Scientist: The target is a bacterial amidohydrolase-related domain-containing protein, possibly just one domain of it: MIAPRGDWGELMEEQLAEENPEALLADGFDEALIGITANYHSPTVAVYDLAKCVKILMDQGMSDEEAVEYLSFNTLSAYVGPNGPLFIRTE

The starting nanobody, numbered sequentially along its chain, is: QVQLQESGGGLVQPGGSLRLSCAASGSLSRFSQMGWYRQAPGKQRELVAAIYLYGMKLYADSVKGRFTISRDNAKNTVYLQMNSLKPEDTAVYYCTARDRDTDELYWGQGTQVTVSS

In silico complex, binder last:
Amino acid sequence: MIAPRGDWGELMEEQLAEENPEALLADGFDEALIGITANYHSPTVAVYDLAKCVKILMDQGMSDEEAVEYLSFNTLSAYVGPNGPLFIRTE
Amino acid sequence: QVQLQESGGGLVQPGGSLRLSCAASGSLSRFSQMGWYRQAPGKQRELVAAIYLYGMKLYADSVKGRFTISRDNAKNTVYLQMNSLKPEDTAVYYCTARDRDTDELYWGQGTQVTVSS
Repeated sequence: MIAPRGDWGELMEEQLAEENPEALLADGFDEALIGITANYHSPTVAVYDLAKCVKILMDQGMSDEEAVEYLSFNTLSAYVGPNGPLFIRTE
Repeated sequence: QVQLQESGGGLVQPGGSLRLSCAASGSLSRFSQMGWYRQAPGKQRELVAAIYLYGMKLYADSVKGRFTISRDNAKNTVYLQMNSLKPEDTAVYYCTARDRDTDELYWGQGTQVTVSS
């Protein structure tokens, strides 16, 4: 069976848009999108793997320390309402 | 006191483009994030785009790929480039800025965008 590799993010974005059209997505971090929330009484939001976000930023030229600081400032200061994405540690 | 002044709204045909501007009365480094909300008649306000102090951007799925938020720190201005506009984008668009120290959210007065034939 041939399933398109690399389209899991697209499938998750399609499901997210269906469940919550107002969900916010982080620009440039599609490869770090690993899921959507399943909380019954809160809006469905995007879930990003923090380590993958760091790797994306490092591939763009940041040092590890710069990437971690960048994400810390954005994620720590970033309440944008109930539709904002979550950044989680998986390891 | 922070003042936000929007401009660039107007009437445009479906498929057209508009660029909204939001001039702040002071340095953008004061804000942890800036963004654009919109409110259509009879609907709640929704955040469609945001930009953080260090440049990370968020978009609602409904505008992803069509709208681009950016800023010019030298001009203390945030922009929303809106391409491929649809009638569903018709709304009053509000610029917002969140004070990095007090966490207070400031609002502009709004600019009308109407997408119609």

Colleague: All structures and binding effects here are computational predictions, with no experimental measurements behind them.

Scientist: What does M56→Q do in the binder's CDR2?

Colleague: It is predicted to impair binding severely. In the parent, M56 lies against the target's A26, F29, Y70, N74 and F87, and its backbone hydrogen-bonds to Y70. Glutamine yields no reliable model of the complex. It is similar in length, so its polar amide probably suits this largely aromatic pocket poorly.

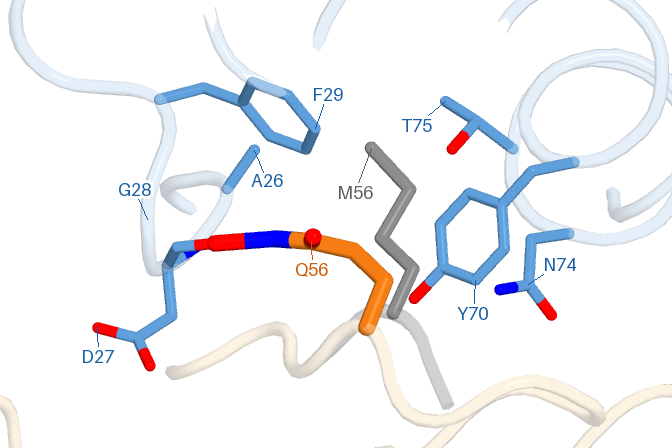
M56→Q near target F29, Y70 and N74, with the old side chain gray, the new one orange and target residues blue. Throughout, dashed lines are the polar contacts of just the one model drawn; the text goes by what most predictions agree on, which may be fewer bonds.

Scientist: And Y59→M, further along CDR2?

Colleague: That variant is predicted to bind more weakly. Both residues make a backbone-to-backbone hydrogen bond with target L25 and rest against D27, so the contacts don't explain the loss. A flat ring may fit there better than a flexible chain.

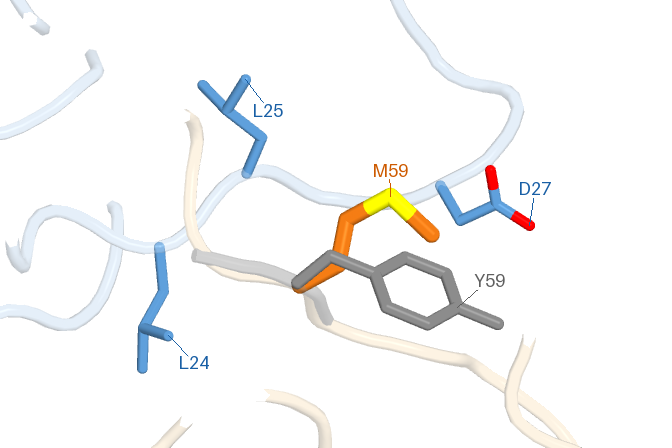
Y59→M beside target L24, L25 and D27.

Scientist: How does the CDR2 pair Y54→V/L58→F fare?

Colleague: It is predicted to bind far more weakly. The parent's Y54 leans on target Y70 and F73, while L58 nestles among L24, A26, V80 and P85. The variant has no dependable placement. Valine may be too short or phenylalanine too bulky, but their effects can't be separated.

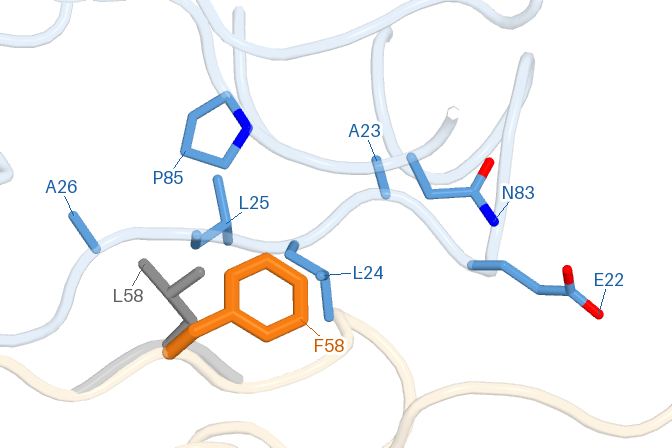
L58→F laid onto the parent's pose, near target L24, A26 and P85.

Scientist: What about L58→V by itself?

Colleague: This is predicted to impair binding. Valine keeps target L24 and P85 and picks up L25, but no longer reaches A26 or V80. A new hydrogen bond from the binder's M56 backbone to target N74 doesn't make up for it. Leucine's extra length seems to fill this nonpolar patch better.

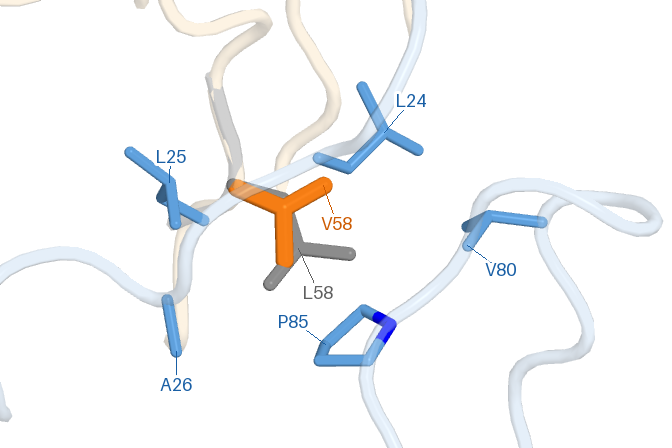
L58→V among target L24, L25, A26, V80 and P85.

Scientist: Suppose CDR2 gains a side chain with G55→K?

Colleague: The variant is predicted to bind more weakly. Glycine only grazes target Y70, and lysine just brushes Y70 and N74. Although the target is acidic overall, the new charge finds no partner. These faint contacts leave the cause of the loss unclear.

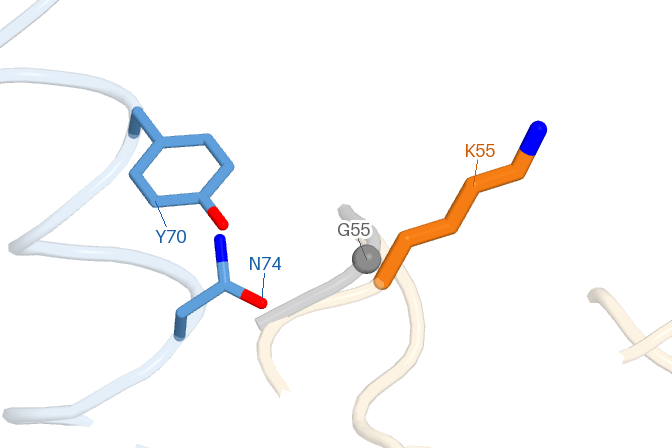
G55→K near target Y70 and N74.

Scientist: What happens in CDR1 with S32→N?

Colleague: Predicted binding is essentially unchanged. Serine has no lasting contact, whereas asparagine hydrogen-bonds to the backbone of target S77 and touches A78. The binder's Q33 also gains a bond to the target's Y79 backbone, and the G55 backbone gains one to N74. Such bonds may merely replace bonds to water. The starting design remains the parent.

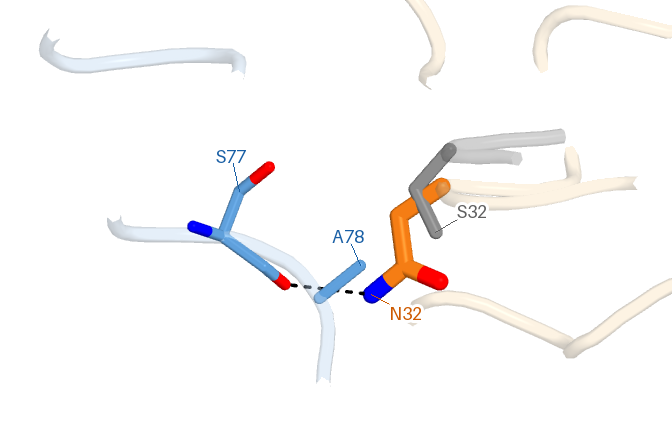
S32→N beside target S77 and A78.

Scientist: Back in CDR2, what does Y52→H do?

Colleague: It is predicted to impair binding greatly. Tyrosine covers target N74, A78 and V80, and with histidine no convincing complex emerges. A smaller, more polar ring is probably a poor cover for the nonpolar alanine and valine.

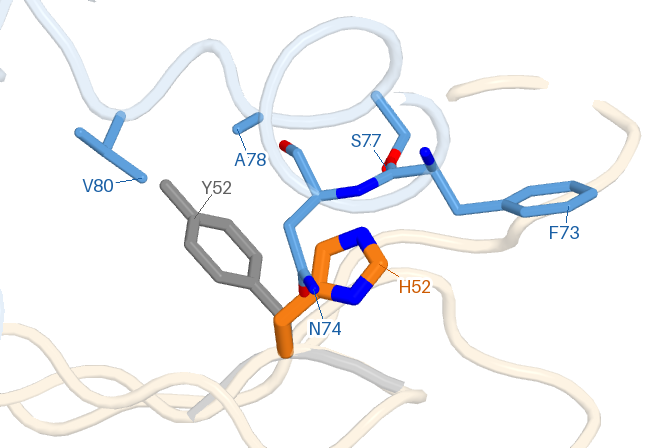
Y52→H laid onto the parent's pose, near target N74, A78 and V80.

Scientist: And the combination Y52→L/L58→Q?

Colleague: This one is predicted to bind much more weakly. It alters both the residue over target N74 and A78 and the one against L24, A26 and P85, and the binder's position becomes uncertain. An amide in the nonpolar patch around L58 is a plausible cause, though this pair alone can't establish that.

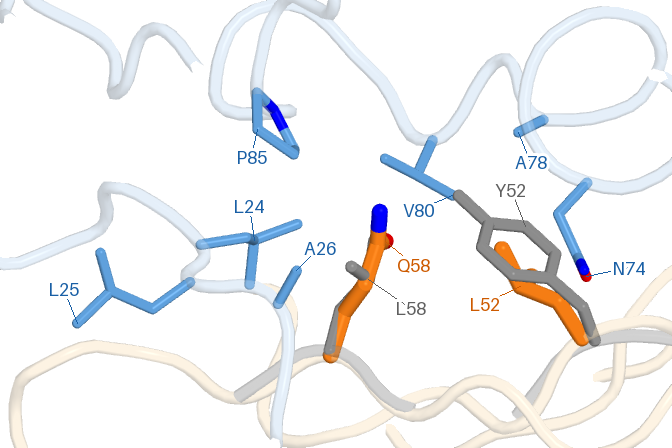
Y52→L/L58→Q laid onto the parent's pose, near target L24, A26, N74, A78, V80 and P85.

Scientist: What comes of S32→P/Y59→D, one substitution each in CDR1 and CDR2?

Colleague: Together they are predicted to impair binding sharply. The parent's S32 has no steady partner, while Y59 lies against target D27, and the variant gives no trustworthy complex. Aspartate could repel D27, or proline could distort CDR1, or both.

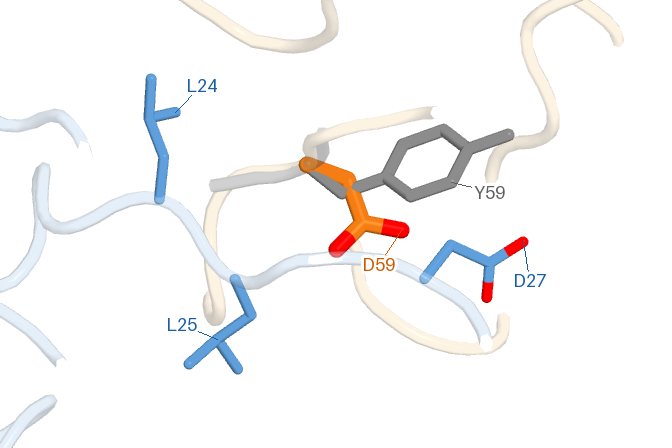
Y59→D beside target L24, L25 and D27.

Scientist: How about an acidic residue with Y52→E?

Colleague: The variant is predicted to bind far more weakly. Tyrosine's contacts with target N74, A78 and V80 give way to a complex that can't be modelled reliably. Burying a carboxylate against that mostly nonpolar surface is likely to be costly.

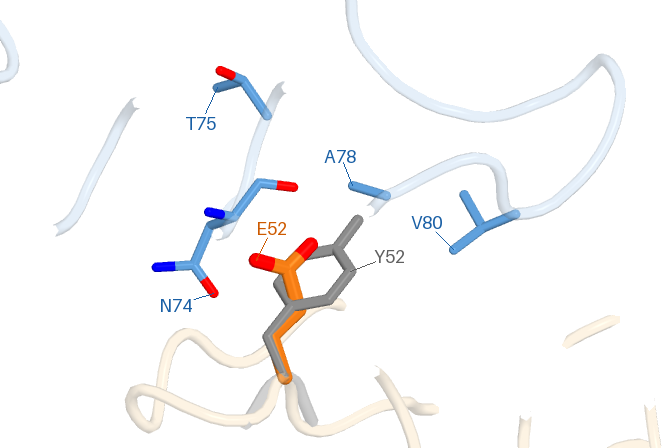
Y52→E laid onto the parent's pose, near target N74, A78 and V80.

Scientist: Does a ring suit the aromatic pocket, as in M56→H?

Colleague: That substitution is predicted to impair binding heavily. No credible arrangement replaces methionine's fit among target F29, Y70 and F87. Taken with the glutamine result, this suggests the pocket prefers a pliable, nonpolar side chain.

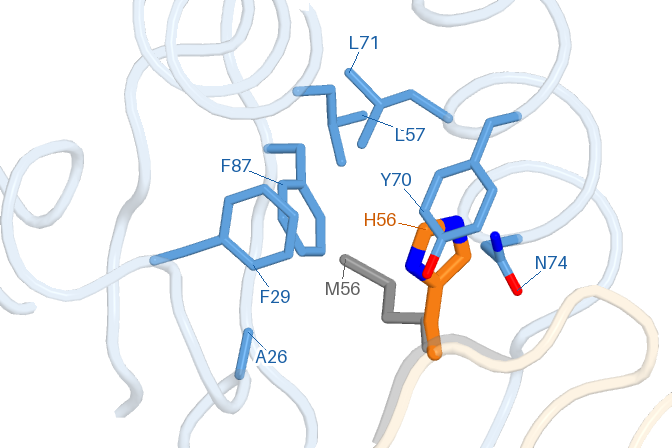
M56→H laid onto the parent's pose, near target A26, F29, Y70 and F87.

Scientist: What about two methionines, Y52→M/G55→M?

Colleague: They are predicted to leave binding about the same. M52 keeps target A78 and V80 but loses N74, and M55 only skims Y70 and N74. Position 52 apparently can do without a ring, and position 55 can accept a side chain in this setting, although opposing effects could be cancelling. Neither is carried forward.

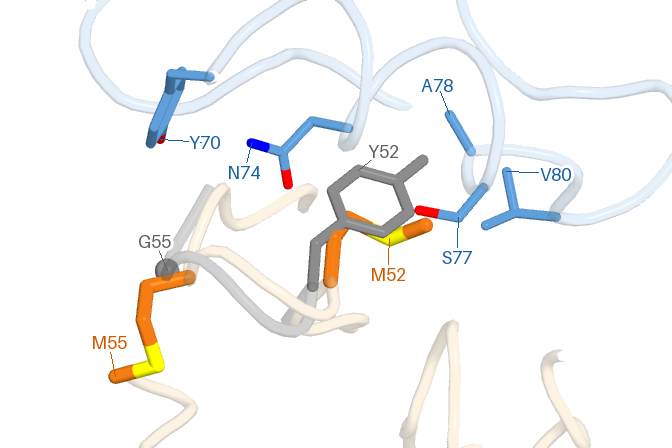
Y52→M/G55→M near target Y70, N74, S77, A78 and V80.

Scientist: And Y52→L alone?

Colleague: It is predicted to improve binding, and this variant becomes the parent. Leucine keeps target N74 and A78 while giving up V80, so the gain doesn't come from touching more residues. A compact hydrophobic side chain may simply sit more comfortably here. The result also points to L58→Q as the damaging half of the earlier Y52→L/L58→Q pair.

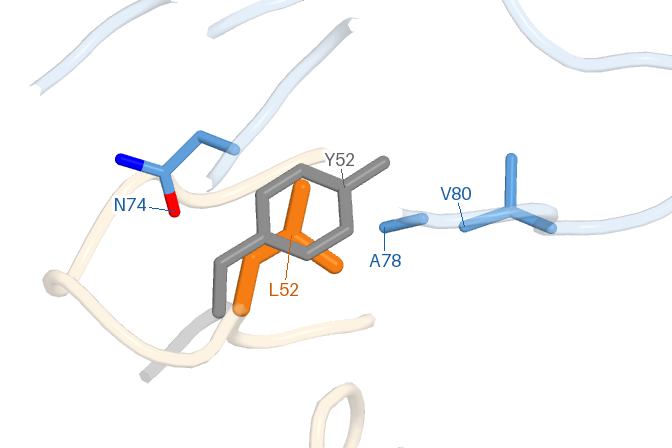
Y52→L beside target N74, A78 and V80.

Scientist: What if that side chain shrinks further, with L52→A?

Colleague: The variant is predicted to bind much more weakly than the new parent. Leucine rests on target N74 and A78, but alanine produces no well-defined complex. A methyl group probably leaves a gap, so the site seems to need some bulk as well as hydrophobicity.

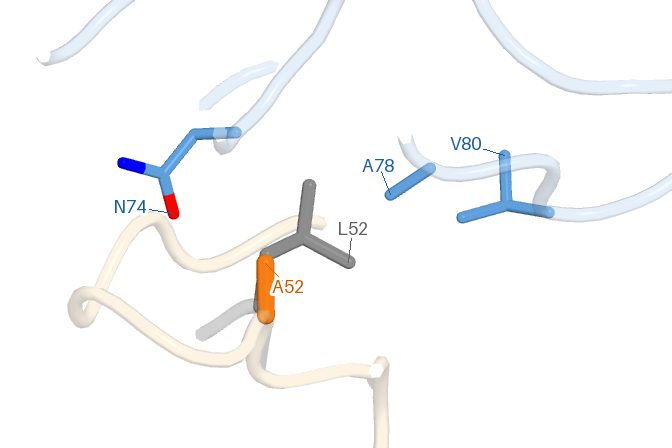
L52→A near target N74, A78 and V80.

Scientist: How does L53→D/Y59→F do, both in CDR2?

Colleague: Predicted binding hardly changes, so the parent stays. L53 only grazes target N74, and aspartate is similarly peripheral to F73 and N74, which may be why its charge is tolerated. F59 preserves the backbone bond with L25 and the contact with D27. The binder's Y54 also reaches target E69, and its M56 backbone bonds to N74, with no net benefit.

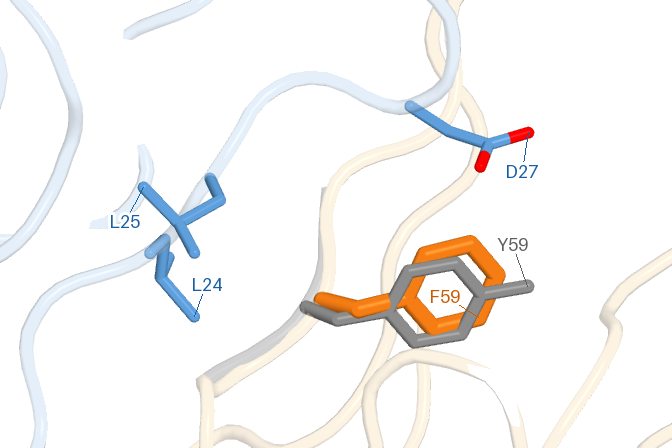
Y59→F next to target L24, L25 and D27.

Scientist: What about the polar pair L52→S/M56→Q?

Colleague: It is predicted to impair binding drastically. The parent has leucine on target N74 and A78 and methionine among F29, Y70 and F87, and the variant can't be placed with any certainty. M56→Q was already very damaging in the starting design, so this says little about serine itself.

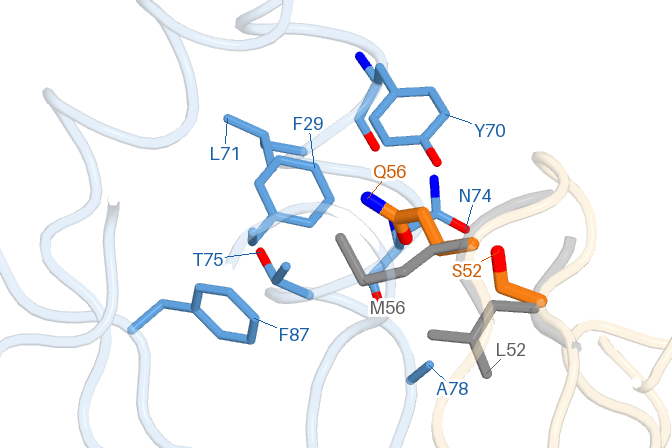
L52→S/M56→Q laid onto the parent's pose, near target F29, Y70, N74, A78 and F87.

Scientist: And Y59→F on its own?

Colleague: It is predicted to bind about as well as the parent, and isn't kept. The backbone bond with target L25 and the contact with D27 both persist. Tyrosine's hydroxyl therefore looks dispensable, while the earlier loss with methionine suggests that the ring matters.

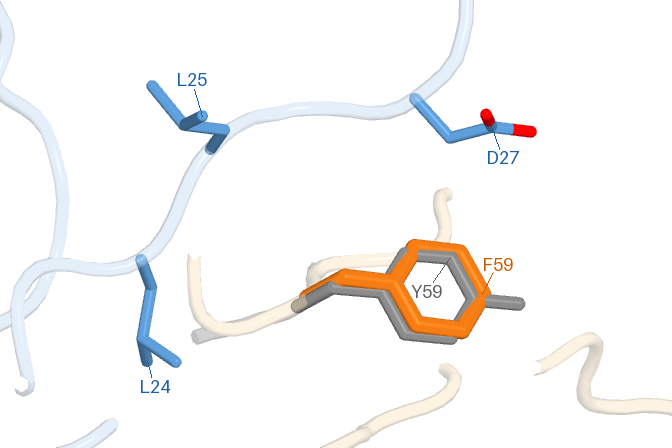
Y59→F beside target L24, L25 and D27.

Scientist: What does Y54→R/R98→H do, in CDR2 and CDR3?

Colleague: This variant is predicted to bind more tightly, and it becomes the parent. R54 retains tyrosine's contacts with target Y70 and F73 and its backbone hydrogen bond to N74. Arginine can lie along aromatic rings and may suit an acidic target, though no salt bridge appears. H98 settles against target Y79, which R98 scarcely reached.

Elsewhere, the binder's Q33 now touches Y79 and bonds to its backbone, the L53 backbone bonds to target N74, and the binder's D61 is no longer close to the like-charged target E13. Neither substitution appears alone, so the credit can't be divided.

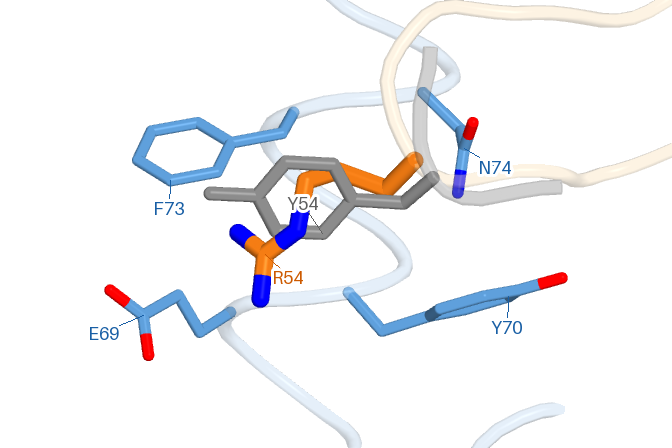
Y54→R near target E69, Y70, F73 and N74.

Scientist: Which design is best overall?

Colleague: That last variant, which carries Y52→L/Y54→R/R98→H. It is predicted to bind far more tightly than the starting design, and its interface is modelled with confidence. Its sequence is: QVQLQESGGGLVQPGGSLRLSCAASGSLSRFSQMGWYRQAPGKQRELVAAILLRGMKLYADSVKGRFTISRDNAKNTVYLQMNSLKPEDTAVYYCTAHDRDTDELYWGQGTQVTVSS

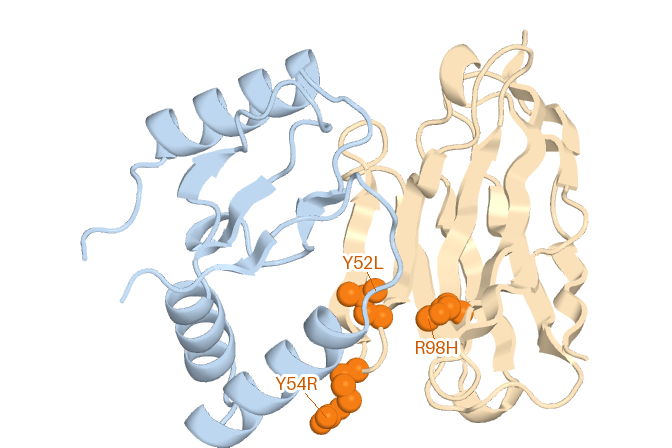
The whole final complex, with the target pale blue, the binder pale orange and the side chains that differ from the start as orange spheres.

Scientist: So what does this target want from a binder?

Colleague: The predictions favor a hydrophobic core in CDR2 with well-matched sizes: methionine at 56 for the target's F29, Y70 and F87 pocket, leucine at 58 for L24, A26, V80 and P85, and leucine at 52 over N74 and A78. They also favor an aromatic ring at 59 beside target D27, and nothing tried improves on glycine at 55. Arginine at 54 against target Y70 and F73 is favored together with histidine at 98 against Y79.

Backbone hydrogen bonds frame that core, from binder residues 53 to 56 to target N74, and from K57, Y59 and D61 to target D27, L25 and A23. The binder's K64 forms salt bridges with target E13 and D30, though no variant tests their worth.

The predictions argue against the polar or charged replacements tried at 52, 56 and 58, against shrinking either leucine, and against lysine at 55. Extra hydrogen bonds at the rim, as with S32→N, bring no predicted gain by themselves.